The target is a helix-turn-helix transcriptional regulator from Bacteroidota, and the binder is a nanobody.

Target sequence, numbered from the first residue shown: MEKEVLLKNLGERIRKIREQKGITQKQLAHTIGKDQQSVQRLETGRVNPSVYYLYEIAKGLEIEVEFLLAMS
Starting nanobody sequence, numbered straight along the chain: EVQLVESGGGLVQPGGSLRLSCAASGRTDGLSAMGWYRQAPGKGRELVAGILSSGDLKGYADSVKGRFTISRDNAKNTLYLQMNSLRPEDTAVYYCAFNVRLRGGPIGALTRYWGQGTLVTVSS

Co-folded model of the target and the binder:
Amino acid sequence: MEKEVLLKNLGERIRKIREQKGITQKQLAHTIGKDQQSVQRLETGRVNPSVYYLYEIAKGLEIEVEFLLAMS
Amino acid sequence: EVQLVESGGGLVQPGGSLRLSCAASGRTDGLSAMGWYRQAPGKGRELVAGILSSGDLKGYADSVKGRFTISRDNAKNTLYLQMNSLRPEDTAVYYCAFNVRLRGGPIGALTRYWGQGTLVTVSS
Repeated sequence: MEKEVLLKNLGERIRKIREQKGITQKQLAHTIGKDQQSVQRLETGRVNPSVYYLYEIAKGLEIEVEFLLAMS
Repeated sequence: EVQLVESGGGLVQPGGSLRLSCAASGRTDGLSAMGWYRQAPGKGRELVAGILSSGDLKGYADSVKGRFTISRDNAKNTLYLQMNSLRPEDTAVYYCAFNVRLRGGPIGALTRYWGQGTLVTVSS
């Protein structure tokens, strides 16, 4: 799988989970000490996140990181 | 506190099907997500399938996609795993888990509750 495709798929999954929980990009970013633009770049596949950044996102979404990575 | 009881495990031939159930009791306010995990002998516990408490967004391990389906019945407070086309490598103890937000805890703080496990053996 190409890196760009993987990052877009990951970003889309993060967006879907966030939207299902009814929180905005700004709210998620604030929870984890980031700005909205950082979350936006992640959700649009423009960032290759660190492992730690993914753990921060999972914590902010109140899910385990393994669920974040378990794409359907 | 939440108590979880799995059932539905057993011995089945390859290609067979089983349906696991996880009955939950106790306080589930703050429930964030639910899932099925499995642990084969000599291996670590791995996520098999998960579902959000809000909406119906699901996720599966690659090894079970297309064969397993996670679902829930909110009226019965029960989580299910339908396992079809079972293979010997699916042999494991299966656990359900509920992730519950701690009221009054730090933002993002979760308590994970586990069931006792139910054994699934796939063998000819």

The structures and the verdicts on binding below are all computed; no experiment stands behind any of them.

The parent sequence always means the best design so far, and at this point it is the starting nanobody. Its residue R101 sits in CDR3. Can the R101->L mutant out-bind the parent sequence?

Prediction: No, it falls far short, and the parent sequence stays as it is. In the parent, the binder's R101 lies against the target's E62 and forms a salt bridge with it. With L101 in its place, the modelling does not settle on a dependable placement, so no new contacts can be read. The likely reason is charge: leucine is nonpolar and cannot pair with the negative E62.

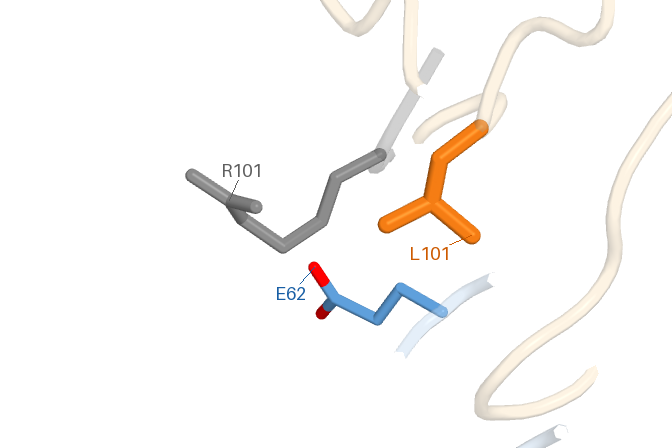
Close-up of the R101->L change, with the old side chain in gray, the new one in orange and the target's E62 in blue. Here and below, any dashes link polar atoms that lie close in one sampled model; the description keeps to bonds found in a majority of the models.

Binder residue K58 is in CDR2. Is it true, as my colleague thinks, that the K58->Q mutant binds the target more poorly than the parent sequence? I would value your opinion.

Prediction: Yes, your colleague is right; binding is expected to be weaker, and the change is not kept. In the parent, the backbone of K58 hydrogen-bonds to the target's R13. Q58 loses that bond and makes only faint contact with the target's M71 and S72. Two other binder residues lose ground as well: D56 gives up its backbone hydrogen bond to the target's Q20, and I107 no longer rests on the target's T31. The contacts show what goes missing, but not why a new side chain should disturb bonds made by the backbone.

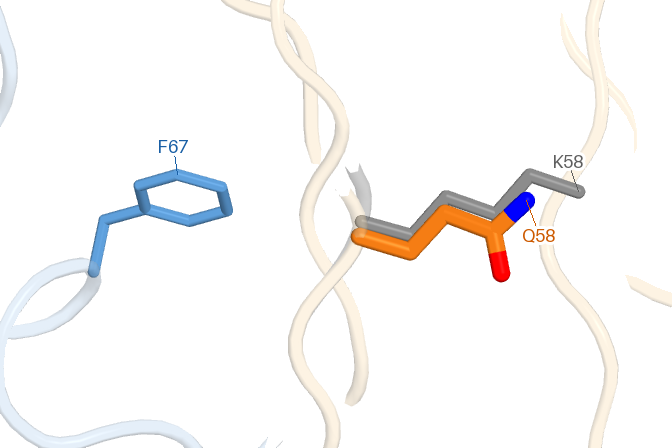
Close-up of the K58->Q change, with the target's F67 drawn.

Next comes A33, a small residue in the binder's CDR1. Is binding to the target diminished in the A33->V mutant?

Prediction: No; it is enhanced, and V33 becomes part of the parent sequence. A33 only grazes the target's I63, whereas V33 sits firmly against both I63 and F67. The binder's L57 also gains contact with F67. There are costs: S32 loses its packing against the target's E62, Y37 loses a hydrogen bond to E66, and L57 loses its contact with Q20. A plausible reading is that valine's extra nonpolar bulk covers an oily patch that alanine is too small to fill, and that this outweighs the losses.

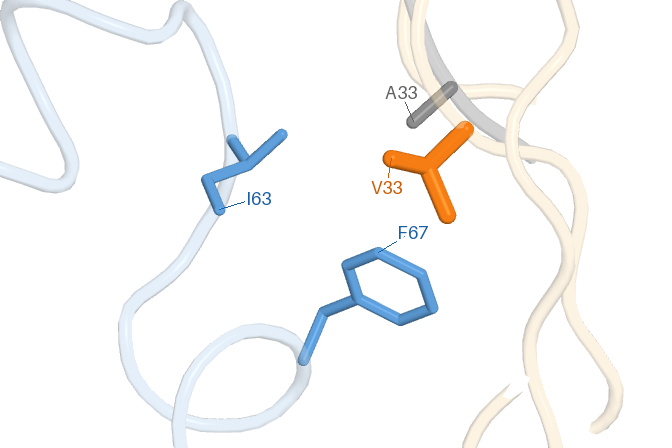
Close-up of the A33->V change, with the target's I63 and F67 drawn.

I107 belongs to the binder's CDR3. What's the binding outcome of I107->V?

Prediction: No meaningful shift, so the parent sequence keeps I107. Before the change, I107 has only light contact with the target's T31 and K59, and V107 has the same light contact with the same two residues. Both side chains are nonpolar and similar in size, which probably explains why so little happens.

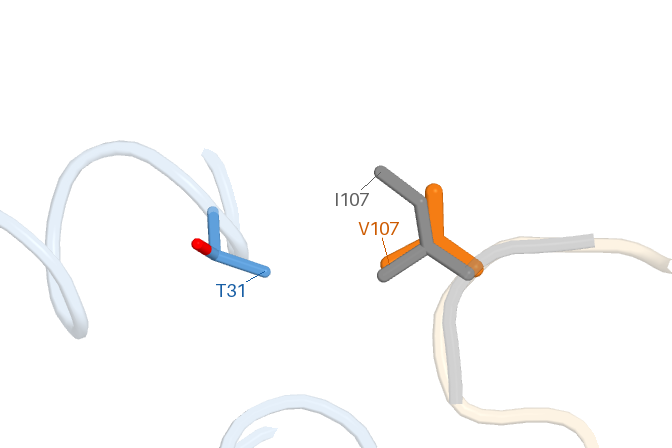
Close-up of the I107->V change, with the target's T31 drawn.

Back to R101 in CDR3, this time with a polar replacement. Can the R101->N mutant out-bind the parent sequence?

Prediction: No, it falls far short, and R101 stays. The parent's salt bridge between the binder's R101 and the target's E62 is again what is at stake, and again the modelling gives no reliable placement for the new residue. Asparagine is polar but carries no charge. Since leucine fares just as badly here, the inference is that polarity alone is not enough and that the positive charge matters.

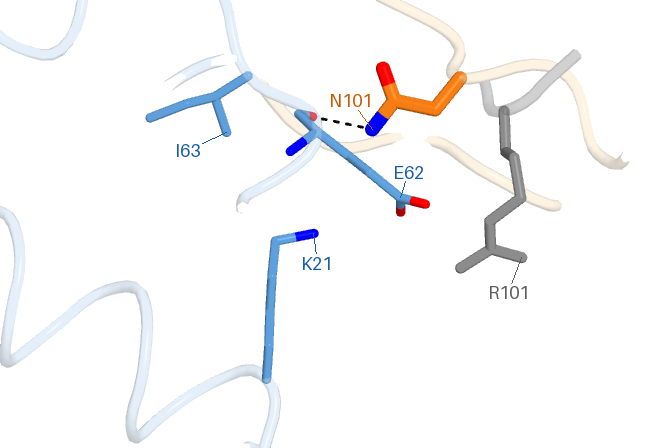
Close-up of the R101->N change, with the target's K21, E62 and I63 drawn.

G59 lies in the binder's CDR2 and has no side chain to speak of. Is it true, as my colleague thinks, that the G59->F mutant binds the target more poorly than the parent sequence? I would value your opinion.

Prediction: Yes, your colleague is right, and by a wide margin; G59 remains. G59 has only slight contact with the target's R13, F67 and A70, while F59 packs against R13, I17 and F67. Other binder residues gain too: S32 packs on E62, Y37 hydrogen-bonds to E66, and L47 packs on F67. Yet L52 and L57 both lose their hold on F67, and L57 also loses its backbone hydrogen bond to Q20. It may be that the large ring crowds out neighbors that were already using this surface well.

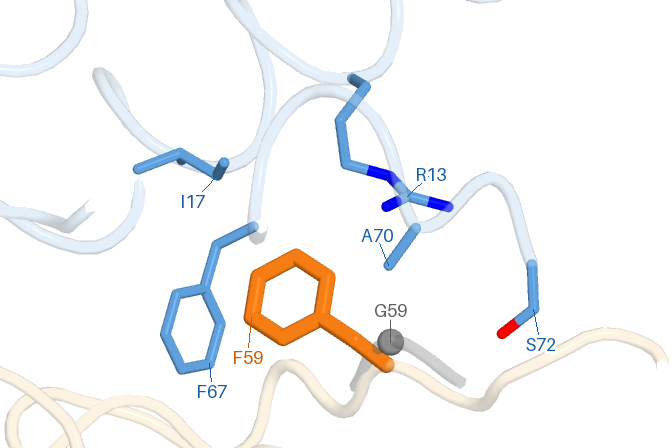
Close-up of the G59->F change, with the target's R13, I17, F67, A70 and S72 drawn.

G108 is another glycine, this one in the binder's CDR3. Is binding to the target diminished in the G108->E mutant?

Prediction: Yes, greatly diminished, and the parent sequence is unchanged. This is a puzzling one. G108 merely brushes the target's K59 and E62, while E108 packs on K59 and forms a salt bridge with it, a natural match of opposite charges. Elsewhere, the binder's L57 loses its packing on F67, and the side chain of K65 loses its hydrogen bond to the backbone of M71. Those losses point in the right direction, but the contacts do not explain so large a drop.

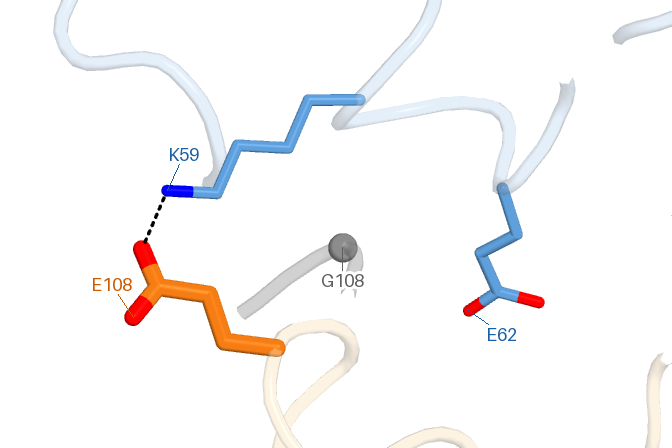
Close-up of the G108->E change, with the target's K59 and E62 drawn.

A third glycine, G50, sits in the binder's CDR2. What's the binding outcome of G50->F?

Prediction: A reduction, and a large one, so G50 is retained. The glycine touches the target's F67 only lightly, and F50 packs on both F67 and M71. The binder's Y37 gains a hydrogen bond to E66, and L47 gains packing on F67. Against that, V33 loses its contact with I63, L52 loses F67, and L57 loses its backbone hydrogen bond to Q20. As with the phenylalanine at position 59, the inference is that a bulky side chain makes its own contacts at its neighbors' expense.

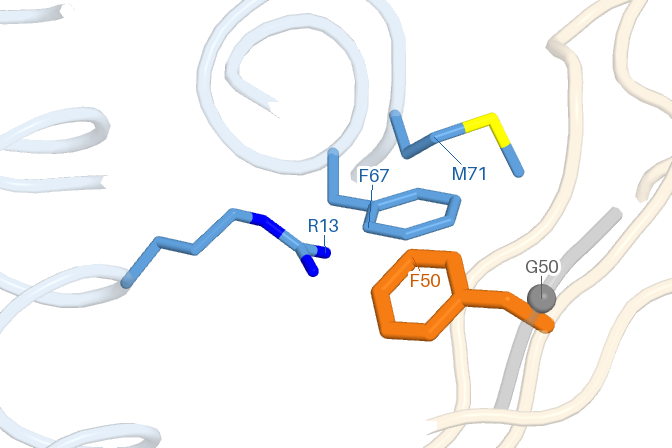
Close-up of the G50->F change, with the target's R13, F67 and M71 drawn.

L57, also in the binder's CDR2, is already busy at the interface. Can the L57->H mutant out-bind the parent sequence?

Prediction: No, it falls far short, and L57 stays in place. In the parent, L57 packs on the target's K16, I17 and F67, and its backbone hydrogen-bonds to Q20. H57 gains a hydrogen bond to R13 and keeps I17 and F67, but it loses K16 and the backbone bond. Around it, the binder's Y37 bonds to E66, D56 packs on Q20, and Y60 pairs backbone to backbone with M71, while the side chains of S54 and K65 lose their hydrogen bonds to the backbones of Q20 and M71. Histidine is more polar than leucine, which probably makes it a poorer partner for the oily I17 and F67.

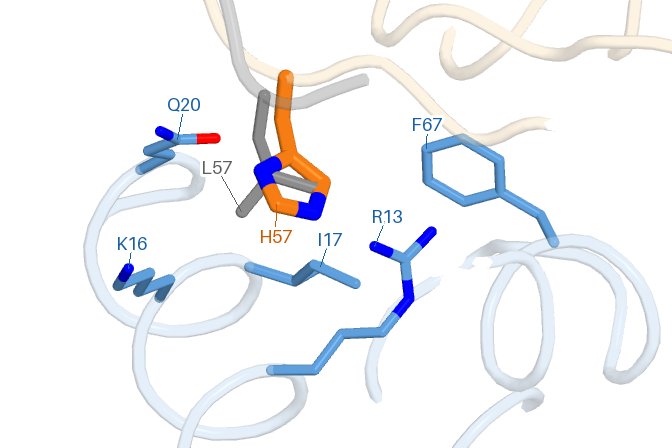
Close-up of the L57->H change, with the target's R13, K16, I17, Q20 and F67 drawn.

V33 in CDR1 is now part of the parent sequence. Is it true, as my colleague thinks, that the V33->P mutant binds the target more poorly than the parent sequence? I would value your opinion.

Prediction: Yes, your colleague is right; binding is expected to be far weaker, and V33 is kept. V33 packs on the target's I63 and F67, but with P33 the modelling finds no placement it can stand behind. Proline is nonpolar too, so a loss of oiliness is an unlikely cause. Its rigid ring, which restricts the backbone, is a more plausible one.

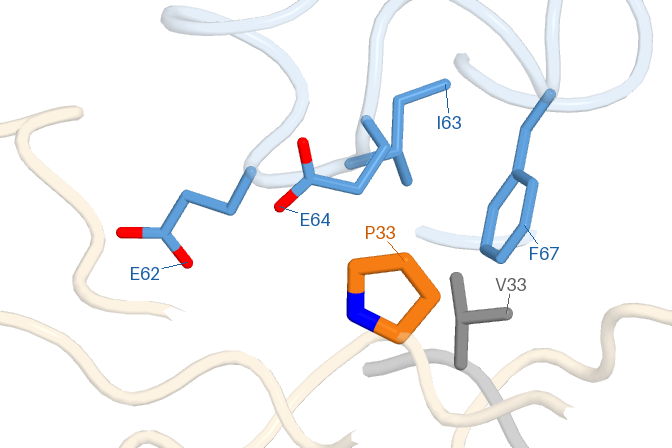
Close-up of the V33->P change, with the target's E62, I63, E64 and F67 drawn.

Isoleucine is a gentler replacement at the same position, slightly larger than valine and just as nonpolar. Is binding to the target diminished in the V33->I mutant?

Prediction: Yes, diminished, though not as severely as with proline, and the parent sequence holds on to V33. I33 still packs on the target's F67 but gives up I63. The binder's Y37 picks up a hydrogen bond to E64, while L57 loses its packing on F67. Alanine is weaker here than valine, and so is isoleucine, which suggests that this spot accepts only a narrow range of sizes.

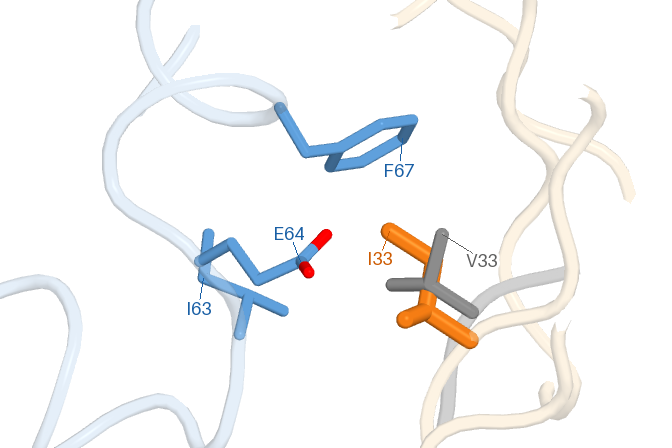
Close-up of the V33->I change, with the target's I63, E64 and F67 drawn.

Position 57 in the binder's CDR2 can also be tested with a side chain that is both larger and oily. What's the binding outcome of L57->F?

Prediction: A reduction, so L57 remains. On its own account F57 looks generous: it keeps the target's K16, I17 and F67 and the backbone hydrogen bond to Q20, and adds packing on R13 and Q20. Other binder residues gain as well, with L47 packing on M71, Y60 pairing backbone to backbone with S72, and D62 hydrogen-bonding to S72. But the backbone of K58 loses its hydrogen bond to R13, and the side chain of K65 loses its bond to the backbone of M71. Perhaps the bigger ring shifts its surroundings; being oily is evidently not sufficient.

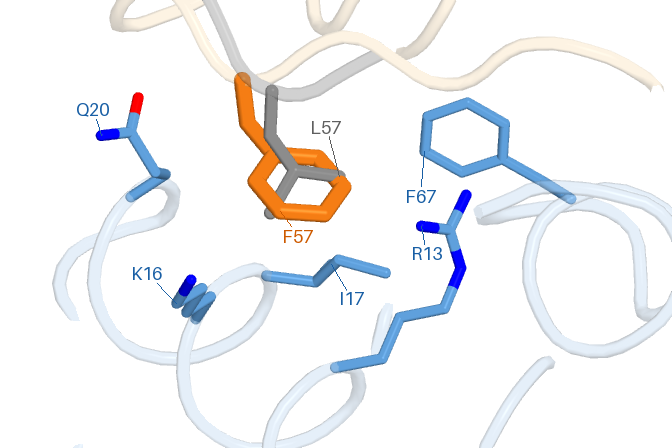
Close-up of the L57->F change, with the target's R13, K16, I17, Q20 and F67 drawn.

N99 sits in the binder's CDR3. Can the N99->T mutant out-bind the parent sequence?

Prediction: Yes, it can, and T99 joins V33 in the parent sequence. N99 has only slight contact with the target's E64, while T99 packs against it. The binder's Y37 also gains both a hydrogen bond to E66 and packing on it. Threonine is a little smaller and less polar than asparagine, which may let it settle more closely here, though the gains at Y37 could matter just as much.

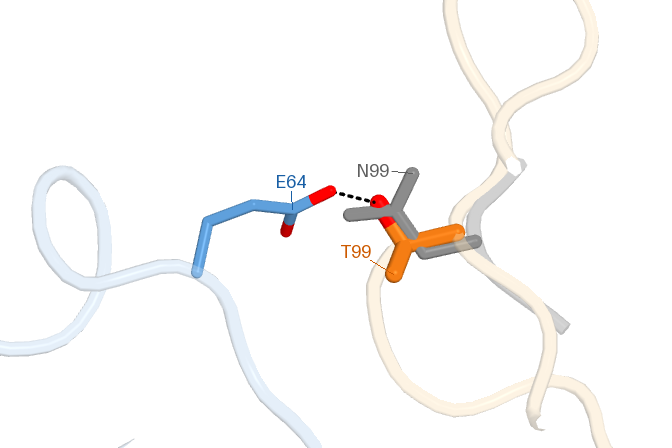
Close-up of the N99->T change, with the target's E64 drawn.

D56 is a charged residue in the binder's CDR2. Is it true, as my colleague thinks, that the D56->L mutant binds the target more poorly than the parent sequence? I would value your opinion.

Prediction: Yes, your colleague is right; binding is expected to be weaker, and D56 stays. The backbone of D56 hydrogen-bonds to the target's Q20. L56 packs on Q20 instead, without that bond, and the neighboring L57 loses its own backbone bond to Q20. An oily side chain is probably a poor match for the polar Q20, and its packing does not make up for two lost hydrogen bonds.

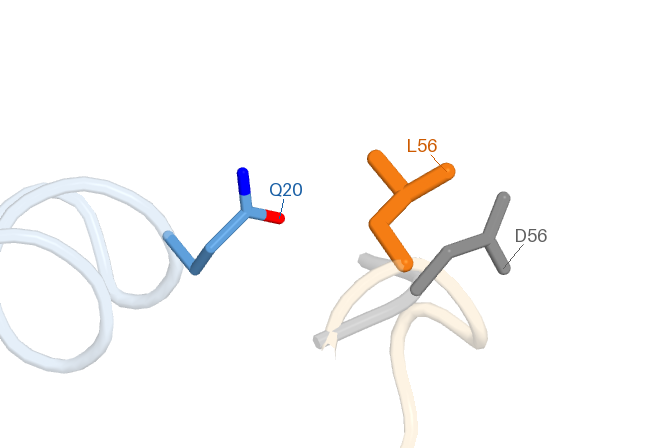
Close-up of the D56->L change, with the target's Q20 drawn.

The same position can take a small polar residue. Is binding to the target diminished in the D56->T mutant?

Prediction: No, it is undiminished; the two are about equal, and the parent sequence keeps D56. T56 preserves the backbone hydrogen bond to the target's Q20. Because threonine has no charge, the inference is that aspartate's negative charge contributes little here, and that keeping the backbone bond matters more.

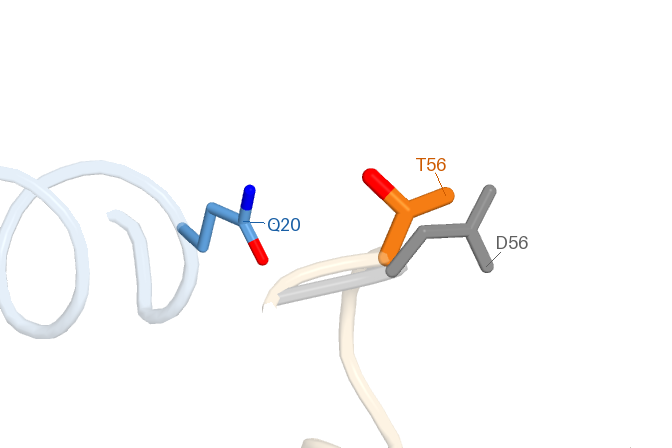
Close-up of the D56->T change, with the target's Q20 drawn.

R103 is an arginine in CDR3, like R101. What's the binding outcome of R103->P?

Prediction: No meaningful shift, and R103 stays. Neither R103 nor P103 has a lasting contact with the target. An arginine is valuable when it has a partner, and this one appears to have none, so giving up its charge costs little.

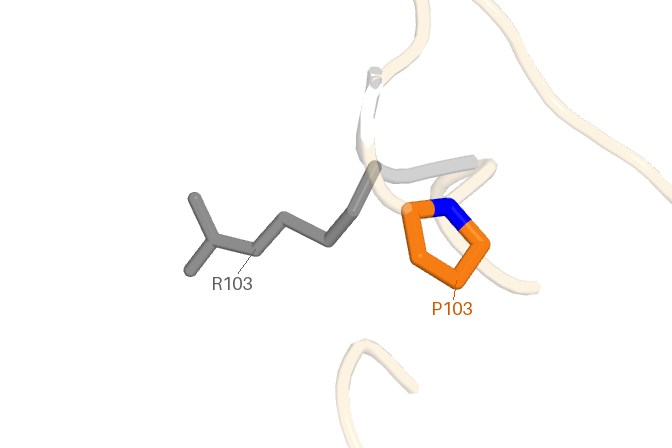
Close-up of the R103->P change, with no target residue near enough to be drawn.

I107->V comes round again, now in a parent sequence that carries T99 as well as V33. Can the I107->V mutant out-bind the parent sequence?

Prediction: No, it ties, and I107 is retained. The contacts are as light as before, touching the target's T31 and K59 with either side chain. The change at position 99 has not made this position any more sensitive, which fits a residue at the margin of the interface.

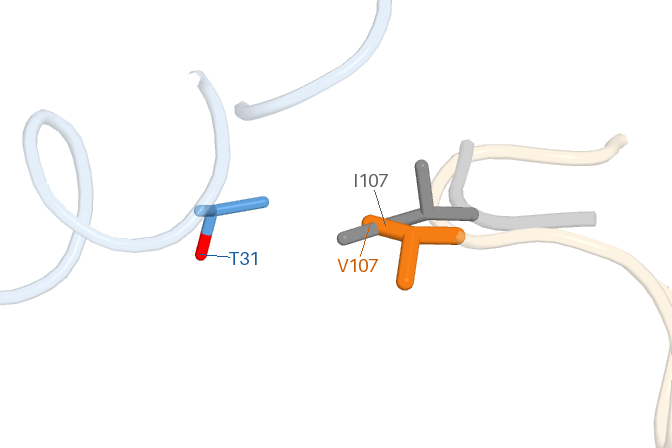
Close-up of the I107->V change, with the target's T31 drawn.

The best design is therefore the starting nanobody with two changes, A33->V and N99->T, and it is predicted to bind far better than the start.

Final nanobody sequence: EVQLVESGGGLVQPGGSLRLSCAASGRTDGLSVMGWYRQAPGKGRELVAGILSSGDLKGYADSVKGRFTISRDNAKNTLYLQMNSLRPEDTAVYYCAFTVRLRGGPIGALTRYWGQGTLVTVSS

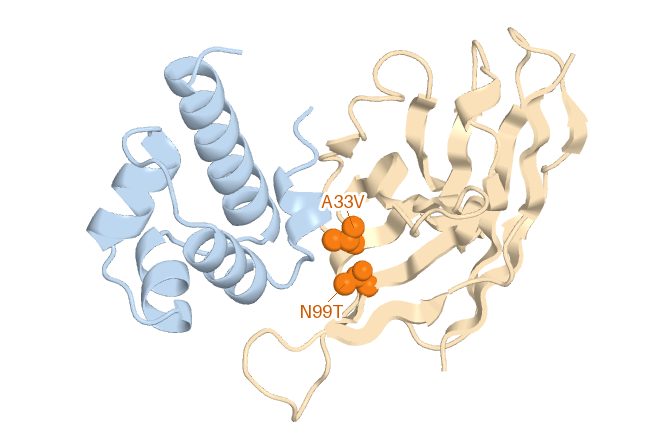
The whole final complex, with the target in pale blue, the binder in pale orange, and the side chains that differ from the start as orange spheres.

What does this target want from a binder? The predictions favor matching two kinds of surface. One is acidic, made of the target's E62, E64 and E66. Here the binder's R101 should keep its positive charge, since neither an oily nor an uncharged polar replacement holds up. R112 forms salt bridges with E64 and E66 and looks important for the same reason, though no change tests it. T99 against E64 is favored over asparagine, and Y37 bonding to E66 often accompanies good packing, but it also appears in several weaker mutants, so it is no guarantee.

The other surface is oily, centered on the target's I17, I63 and F67. Position 33 wants a compact, nonpolar side chain: valine is favored over alanine, isoleucine and proline. Position 57 wants leucine, with polar histidine and bulkier phenylalanine both predicted to be worse. L52 packs on I17, Q20 and F67 and seems worth keeping, though it too is untested.

Between these, the CDR2 backbone bonds to the target's Q20 and R13 deserve protection. Position 56 accepts aspartate or threonine but not leucine, and lysine is favored over glutamine at position 58, for reasons the contacts leave open.

The main thing to avoid is filling the glycines. Phenylalanine at 50 or 59 and glutamate at 108 all gain contacts of their own, yet all are predicted to be much worse. A new contact is worth having only if its neighbors keep theirs. Positions 103 and 107 tolerate the changes tried and offer little gain from them, so the predictions favor looking elsewhere for improvement.